Client: The target is Coiled-coil-helix-coiled-coil-helix domain-containing protein 7, from Plakobranchidae: MADDKQKHRFCDNQHKKSAYEAAMHFKNPCVKEHQMTMQCLDETGYDRAQCDKFYENYRNCKKFWSWITAERKRKGIKPHLPDPDDREAVKQEYIHLMHQT

The starting binder is a nanobody, numbered sequentially along its chain: QVQLQESGGGLVQAGGSLRLTCALSERTSRIRALGWFRQPPGKEREFVASLSLYIGLTHYTDSVKGRFTISRDNAENTLYLQMNSLKTEDTAVYYCAAGKRPGLYSAEEVDYWGQGTQVTVSS

A model of the two together, with the target as the first chain:
Amino acid sequence: MADDKQKHRFCDNQHKKSAYEAAMHFKNPCVKEHQMTMQCLDETGYDRAQCDKFYENYRNCKKFWSWITAERKRKGIKPHLPDPDDREAVKQEYIHLMHQT
Amino acid sequence: QVQLQESGGGLVQAGGSLRLTCALSERTSRIRALGWFRQPPGKEREFVASLSLYIGLTHYTDSVKGRFTISRDNAENTLYLQMNSLKTEDTAVYYCAAGKRPGLYSAEEVDYWGQGTQVTVSS
Repeated sequence: MADDKQKHRFCDNQHKKSAYEAAMHFKNPCVKEHQMTMQCLDETGYDRAQCDKFYENYRNCKKFWSWITAERKRKGIKPHLPDPDDREAVKQEYIHLMHQT
Repeated sequence: QVQLQESGGGLVQAGGSLRLTCALSERTSRIRALGWFRQPPGKEREFVASLSLYIGLTHYTDSVKGRFTISRDNAENTLYLQMNSLKTEDTAVYYCAAGKRPGLYSAEEVDYWGQGTQVTVSS
């Protein structure tokens, strides 16, 4: 545990880590939901029962963006996974349209 | 500035088909939805169909479900309305519409209107 964390404190790693995190958010629209689940597990001593809501939220996030990607692919809308800047607008579009019908 | 130009209207017998075309003059910064409305003789302009631009979800008024299909050609910046199994009650001026919000179900939600094209369905 300590040895791996000490390796990750290398100064050059901060630049690589920042670029790496940006690449993760680009590819994974659910990074925040995953982090919330991990934070809950860390805070509760890995008590899954107390973190079920966070895990469910993370799973639903992945399911939602998988569905969005598939719909956009079927309809020829590119990029299939929306860019980060468009994701809030896509969520708002889904919520409004699904509740209107 | 968004400008909409409809074409493809005309006279058609009941049971026939017609395809309306709407050309958008400018690629749509901040347009979130496209749609078709119609105004029957002596009536208010009413919703027909809409297409959301980010997900591509479609909605139809009940009286046209299964008969009309809204679609878009992204390469040509063109919106279509395929109208099959036409009825005399479909007679109206048809309007292409665009909105800055994702819902486009009422005239109040429309930000840009086309000039309209007449569709007349005879028995």

Where do they meet?

Consultant: On a mostly helical target surface, running from Trp67 to Lys75 and from Asp86 to Gln100. The nanobody's CDR2 loop makes most of the contacts, with help from CDR1 and CDR3. All structures and outcomes here are computed, not measured.

Client: The first candidate puts glutamine in place of the binder's Arg32, asparagine in place of Ser52 and alanine in place of Leu57. What happens?

Consultant: Arg32 hydrogen-bonds to the target's Ala89 backbone and Ser52 to its Glu93, while Leu57 rests against its Leu97 and Met98. Predicted affinity is far lower. No reliable bound structure emerges, and the three effects cannot be separated.

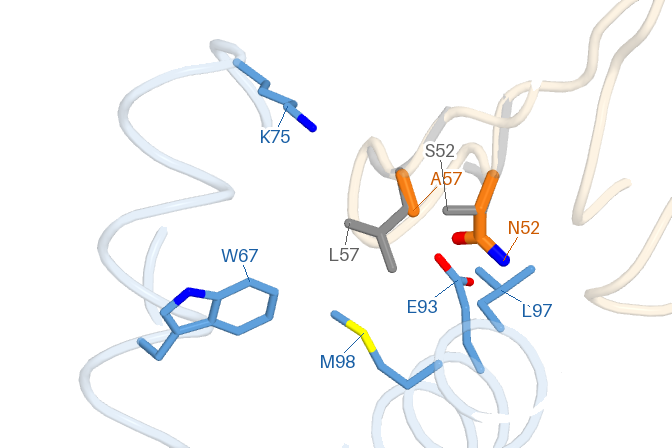
Alanine in place of Leu57 and asparagine in place of Ser52, overlaid on the parent's pose near target Glu93, Leu97 and Met98, with old side chains gray, new ones orange and target residues blue. Only one of the repeated predictions is pictured each time, with dashes for its possible hydrogen bonds; the description keeps to bonds found in a majority of the models.

Client: And serine in place of Ile55?

Consultant: Ile55 nestles among target Trp67, Ile68, Val90, Glu93 and Tyr94, and its backbone bonds to Glu93. This candidate ranks far lower, with no convincing placement. Small, polar serine probably cannot fill that largely hydrophobic pocket.

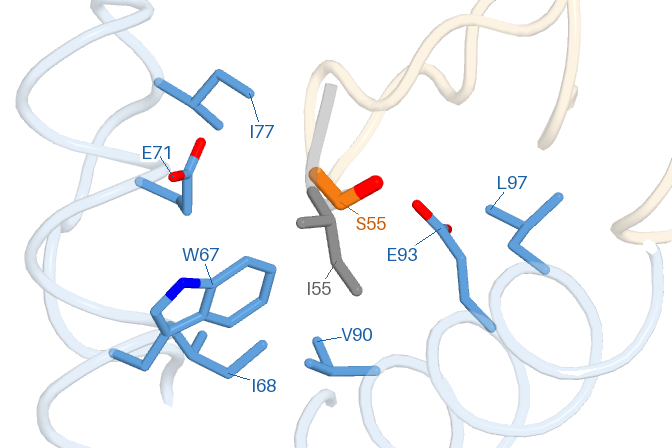
Serine in place of Ile55, overlaid near target Trp67, Ile68 and Val90.

Client: What about leucine in place of Ser52, phenylalanine in place of Gly56 and phenylalanine in place of His59?

Consultant: Ser52 bonds to target Glu93 and the Gly56 backbone to target Lys75; His59 has no lasting partner. The candidate is predicted to bind far worse, and its position is uncertain. Bulk at two small positions may crowd the loop.

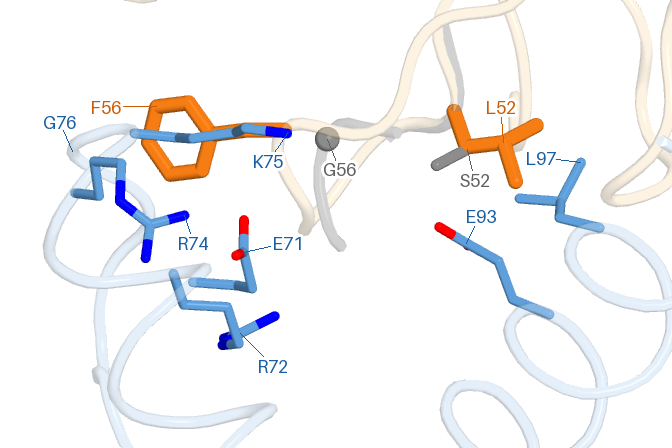
Phenylalanine in place of Gly56 and leucine in place of Ser52, overlaid near target Lys75 and Glu93.

Client: Methionine in place of Tyr105?

Consultant: That CDR3 tyrosine lies against target Leu97 and Gln100. The mutation is predicted to boost binding, so this becomes the parent sequence for further changes. Met105 makes no persistent contact, and binder Arg32 loses its bond to target Ala89, so the contacts don't explain the gain.

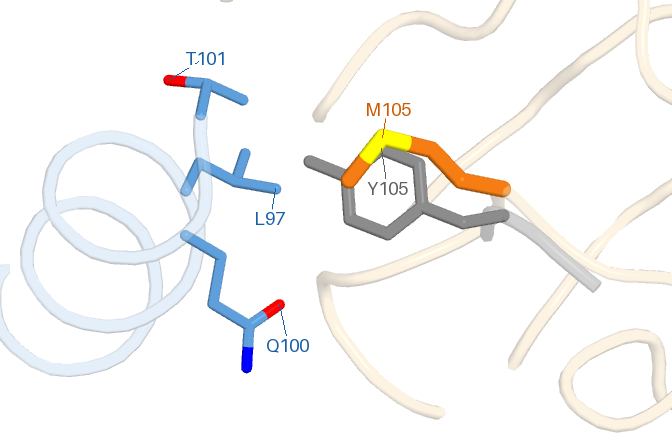
Methionine in place of Tyr105, near target Leu97, Gln100 and Thr101.

Client: How about histidine in place of Tyr54 and serine in place of His59?

Consultant: Tyr54 covers target Asp86, Ala89 and Val90, with backbone bonds to Arg72 and Glu93. In this parent, His59 touches target Thr101. The candidate ranks lower. His54 keeps the same partners, while Ser59 only grazes target Gln100. Either the smaller ring or the lost Thr101 contact could be responsible.

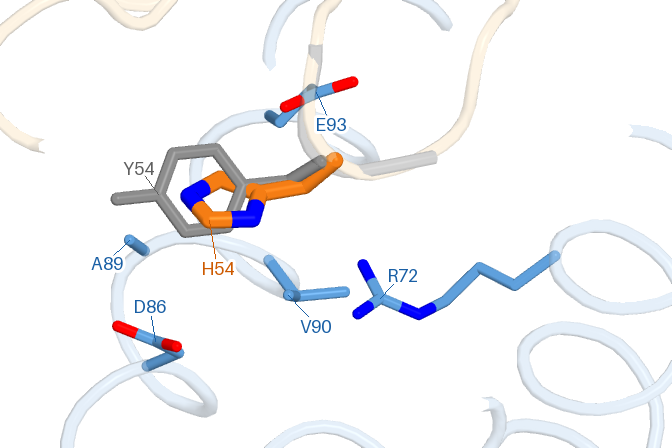
Histidine in place of Tyr54, near target Asp86, Ala89 and Val90.

Client: Glycine in place of Ser52, with arginine in place of both Tyr54 and Gly56?

Consultant: Ser52 and Tyr54 both bond to target Glu93, and Gly56 to target Lys75. Predicted affinity is much lower, and no trustworthy complex forms. The arginines may be repelled by the target's Arg72 and Lys75, though no mutation is isolated.

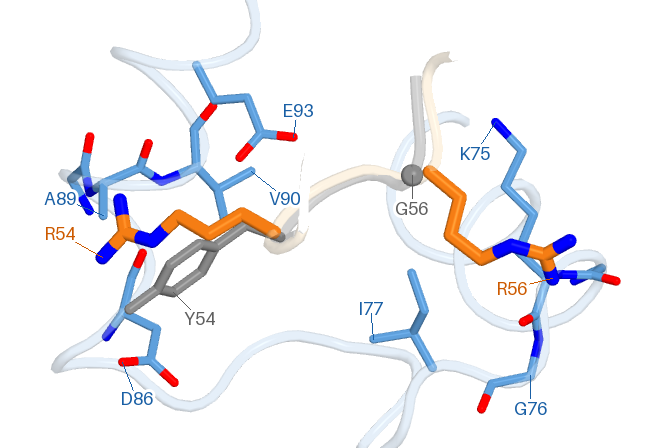
Arginine in place of Tyr54 and Gly56, overlaid near target Lys75, Asp86 and Glu93.

Client: What does glutamate in place of Arg32 do?

Consultant: Arg32 now only brushes target Ala89, Gln92 and Glu93. The mutation is predicted to diminish binding sharply, leaving no dependable pose. Such light contacts hardly explain that, but a negative charge near Glu93 might.

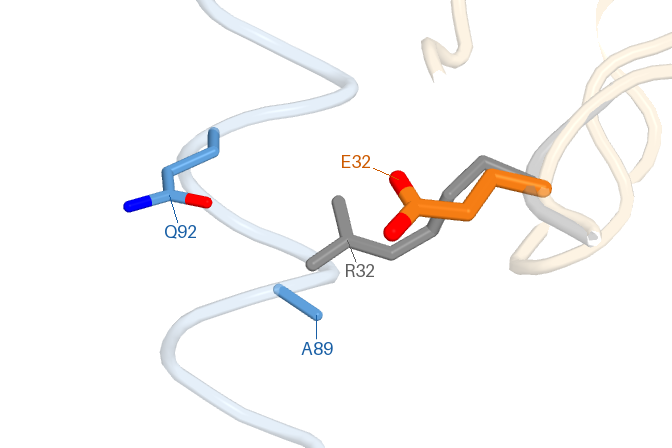
Glutamate in place of Arg32, overlaid near target Ala89 and Gln92.

Client: Tyrosine in place of Ser52 and tryptophan in place of Tyr54?

Consultant: Ser52 sits against target Glu93, and Tyr54 over target Asp86, Ala89 and Val90. This pair ranks far lower, without a settled binding mode. The larger side chains plausibly hold the loop away from the helix.

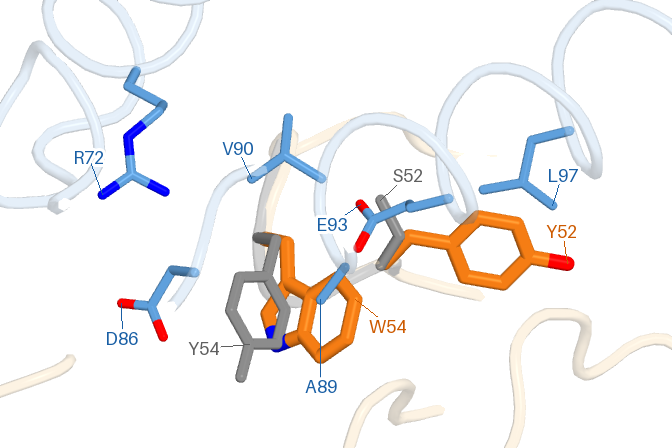
Tryptophan in place of Tyr54 and tyrosine in place of Ser52, overlaid near target Val90 and Glu93.

Client: Suppose we have arginine in place of Ser52, leucine in place of Tyr54 and aspartate in place of Ile55?

Consultant: All three original residues bond to target Glu93, and Ile55 also fills the hydrophobic pocket. The candidate is predicted to bind much worse and cannot be placed reliably. Burying aspartate's charge is one likely cost.

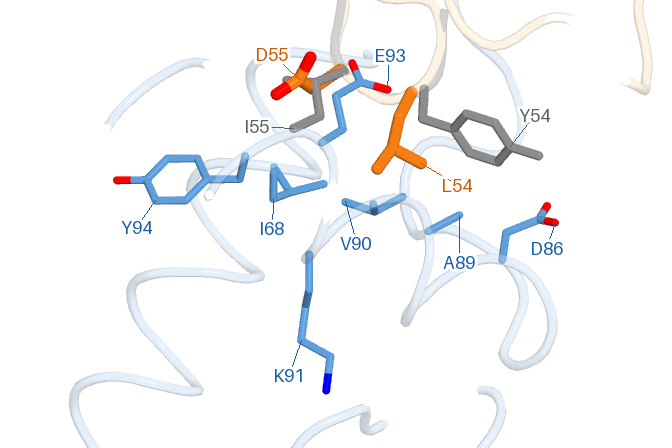
Leucine in place of Tyr54 and aspartate in place of Ile55, overlaid near target Ile68, Val90 and Tyr94.

Client: Lysine in place of Arg32 and tryptophan in place of Gly56?

Consultant: Arg32 skims the target around Gln92, and the Gly56 backbone bonds to target Lys75. Predicted affinity is far lower, with the geometry unresolved. Lysine preserves the charge, so I suspect tryptophan's bulk, although arginine's shape could matter too.

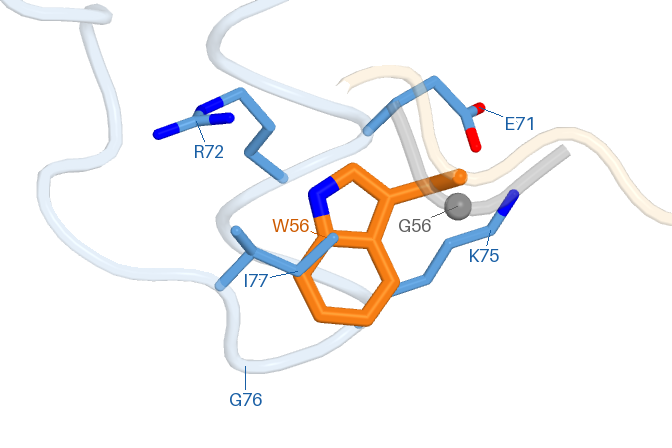
Tryptophan in place of Gly56, overlaid near target Arg72, Lys75 and Ile77.

Client: And glycine in place of Ser52 with alanine in place of Asp111?

Consultant: Ser52 hydrogen-bonds to target Glu93, while Asp111, in CDR3, has no regular target contact. The modelled interface improves, and both mutations join the parent sequence. Gly52 scarcely reaches Glu93 and Ala111 finds no partner. However, the binder's Leu53 backbone gains a bond to Glu93, Arg32 settles against target Ala89, and Ile55 reaches target Glu71. Glycine may let the loop sit closer, or removing a negative charge may help.

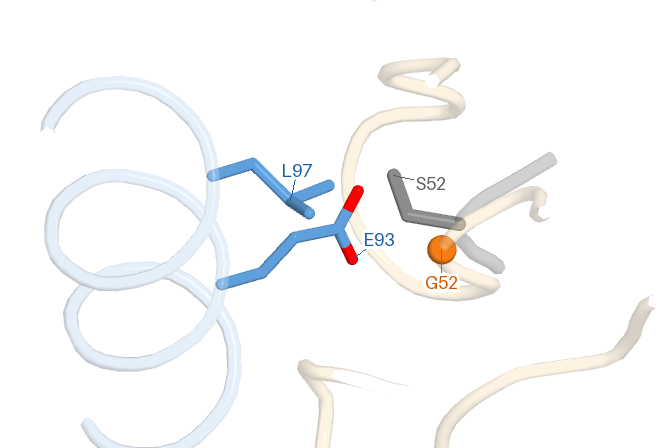
Glycine in place of Ser52, near target Glu93 and Leu97.

Client: What about arginine in place of Gly52 and tryptophan in place of Tyr54?

Consultant: Gly52 lies just within reach of target Glu93, and Tyr54 still covers target Ala89 and Val90. The candidate ranks much lower and lacks a credible pose. As with the other enlargements of position 52, crowding is plausible, but it never changes alone.

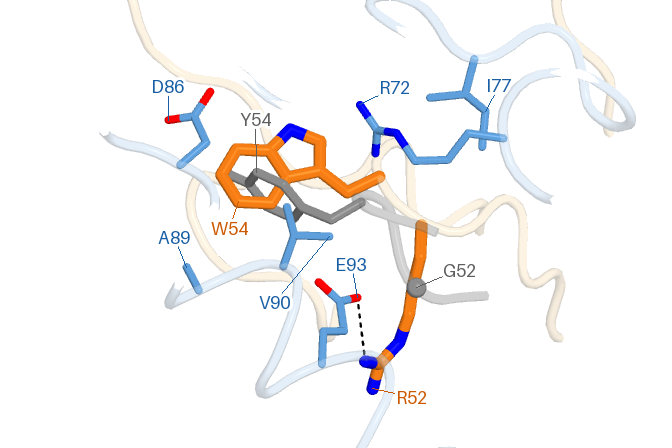
Tryptophan in place of Tyr54 and arginine in place of Gly52, near target Ala89, Val90 and Glu93.

Client: Leucine in place of Ile55 and proline in place of Gly56?

Consultant: Ile55 occupies the pocket, and the Gly56 backbone now bonds to target Lys75 and Glu93. The modelled interface deteriorates severely. Leu55 makes backbone bonds to those two and touches target Tyr94, but loses Trp67, Ile68, Glu71 and Val90. Pro56 leans on target Lys75 and Ile77 without hydrogen bonds. Proline lacks an amide hydrogen and may distort the turn, while leucine's different branching may fit poorly.

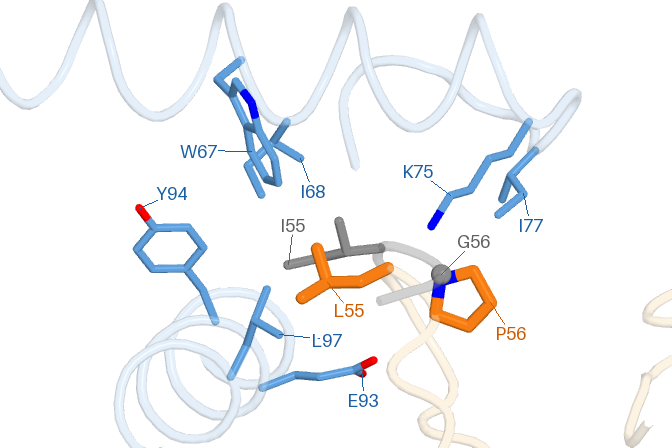
Leucine in place of Ile55 and proline in place of Gly56, near target Lys75, Glu93 and Tyr94.

Client: Serine in place of Leu57, serine in place of Lys100 and lysine in place of Arg101?

Consultant: Leu57 touches target Leu97 and bonds through its backbone to Glu93; the two CDR3 residues have no stable contacts. Predicted affinity is higher, making this the parent sequence. Ser57 keeps both contacts and adds a side-chain bond to Glu93, although Ile55 loses target Glu71. A hydroxyl suits that carboxylate and may explain the gain, but the CDR3 mutations, still without partners, could contribute.

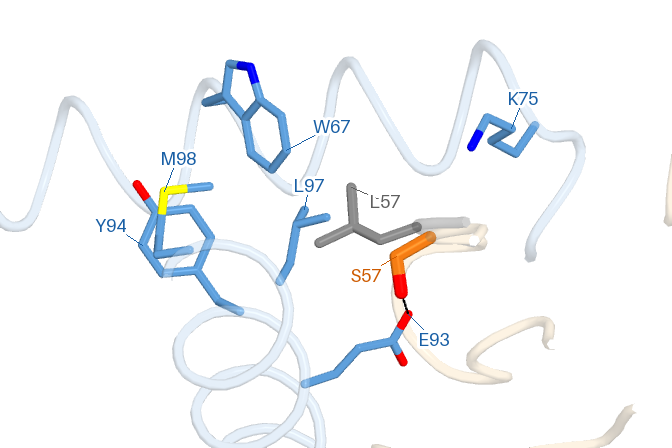
Serine in place of Leu57, near target Glu93 and Leu97.

Client: Serine in place of Arg30?

Consultant: Arg30, in CDR1, has no consistent contact with the target. The candidate ranks about the same, so the parent sequence stays. Ser30 makes no contact either, which is probably why it matters little.

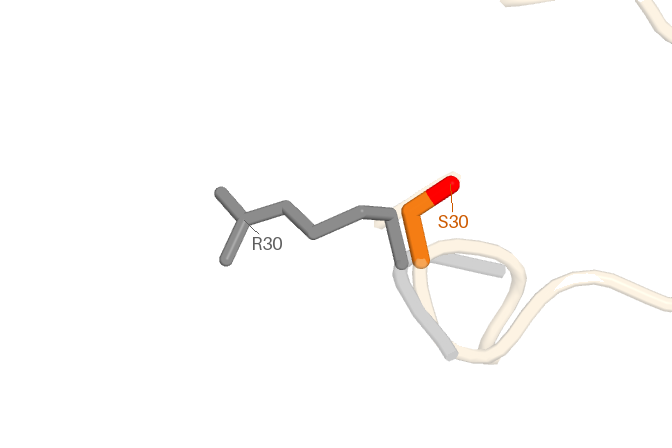
Serine in place of Arg30, with no target residue close enough to draw.

Client: Arginine in place of Tyr54, lysine in place of Ile55 and tyrosine in place of Gly56?

Consultant: That stretch fills the pocket and makes backbone bonds to target Arg72, Lys75 and Glu93. The combination is predicted to diminish binding greatly, with no clear docking position. A charge in the pocket and a ring in the turn could each be disruptive.

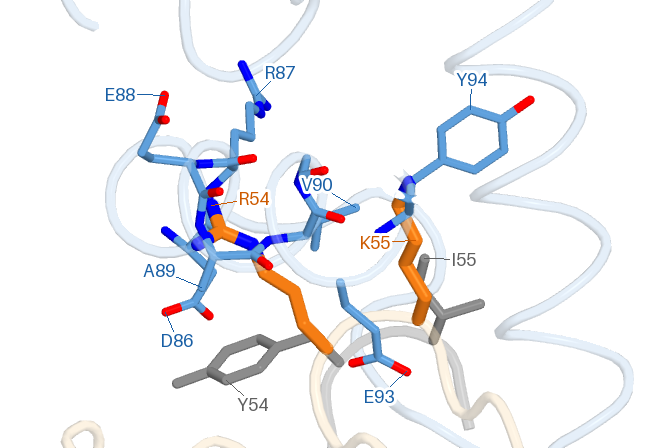
Lysine in place of Ile55 and arginine in place of Tyr54, overlaid near target Val90, Glu93 and Tyr94.

Client: How about asparagine in place of Arg32, methionine in place of Ile55 and aspartate in place of Ser57?

Consultant: Arg32 now touches target Ala89 and bonds to Gln92, Ile55 sits in the pocket, and Ser57 bonds to target Glu93. This is predicted to bind far worse, and no firm arrangement appears. Aspartate may repel Glu93, though either other mutation could also hurt.

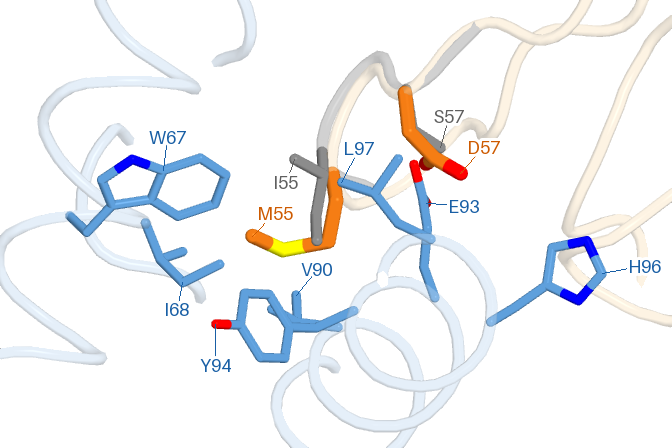
Methionine in place of Ile55 and aspartate in place of Ser57, overlaid near target Trp67, Glu93 and Leu97.

Client: Asparagine in place of Arg32 with arginine in place of Ser57?

Consultant: The original side chains bond to target Gln92 and Glu93, respectively. The modelled interface deteriorates greatly. Asn32 only grazes target Ala89 and Glu93, and Arg57 keeps just target Leu97. The lost hydrogen bonds probably matter, and an opposite charge near Glu93 apparently cannot make up for them.

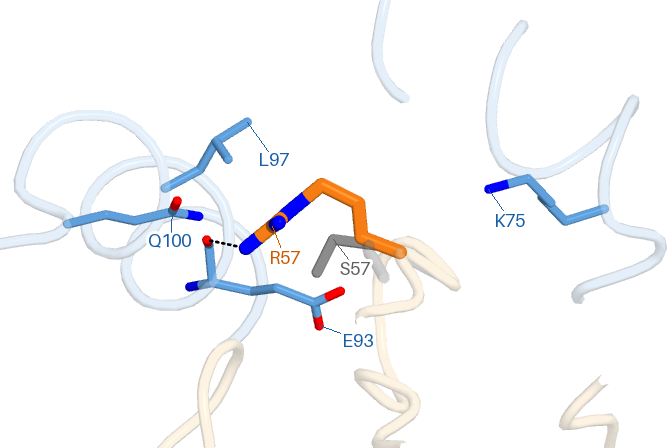
Arginine in place of Ser57, near target Glu93, Leu97 and Gln100.

Client: Which design comes out best overall?

Consultant: The one carrying Gly52, Ser57, Ser100, Lys101, Met105 and Ala111: QVQLQESGGGLVQAGGSLRLTCALSERTSRIRALGWFRQPPGKEREFVASLGLYIGSTHYTDSVKGRFTISRDNAENTLYLQMNSLKTEDTAVYYCAAGSKPGLMSAEEVAYWGQGTQVTVSS

It ranks far higher than the start, and its predicted interface is moderately confident.

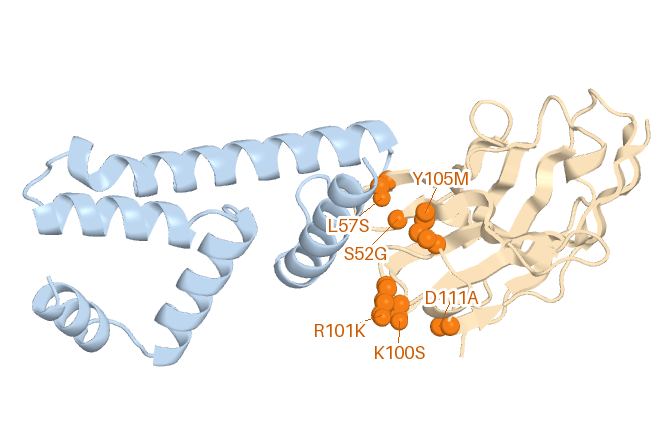
The whole final complex, with the target pale blue, the binder pale orange and side chains that differ from the start as orange spheres.

Client: So what does this target want from a binder?

Consultant: The predictions favor a CDR2 loop wrapped around target Glu93, bonding to it through the backbone of binder residues 53 to 57 and also to target Arg72 and Lys75. They favor isoleucine at 55 for the hydrophobic pocket, tyrosine at 54 over target Ala89 and Val90, glycine at 52 and 56, and a small hydrogen-bond donor at 57. Around that core, binder Arg32 meets target Ala89 and Gln92, and binder Pro102 rests on target Gln92, Glu93 and His96. At 105, methionine is preferred to tyrosine for no evident structural reason.

The clearest things to avoid are a small polar residue at 55 and a negative charge at 32. Bulk at 52 or 56, proline at 56 and charge at 55 or 57 also look unfavorable in the predictions, though that evidence comes only from combined mutations.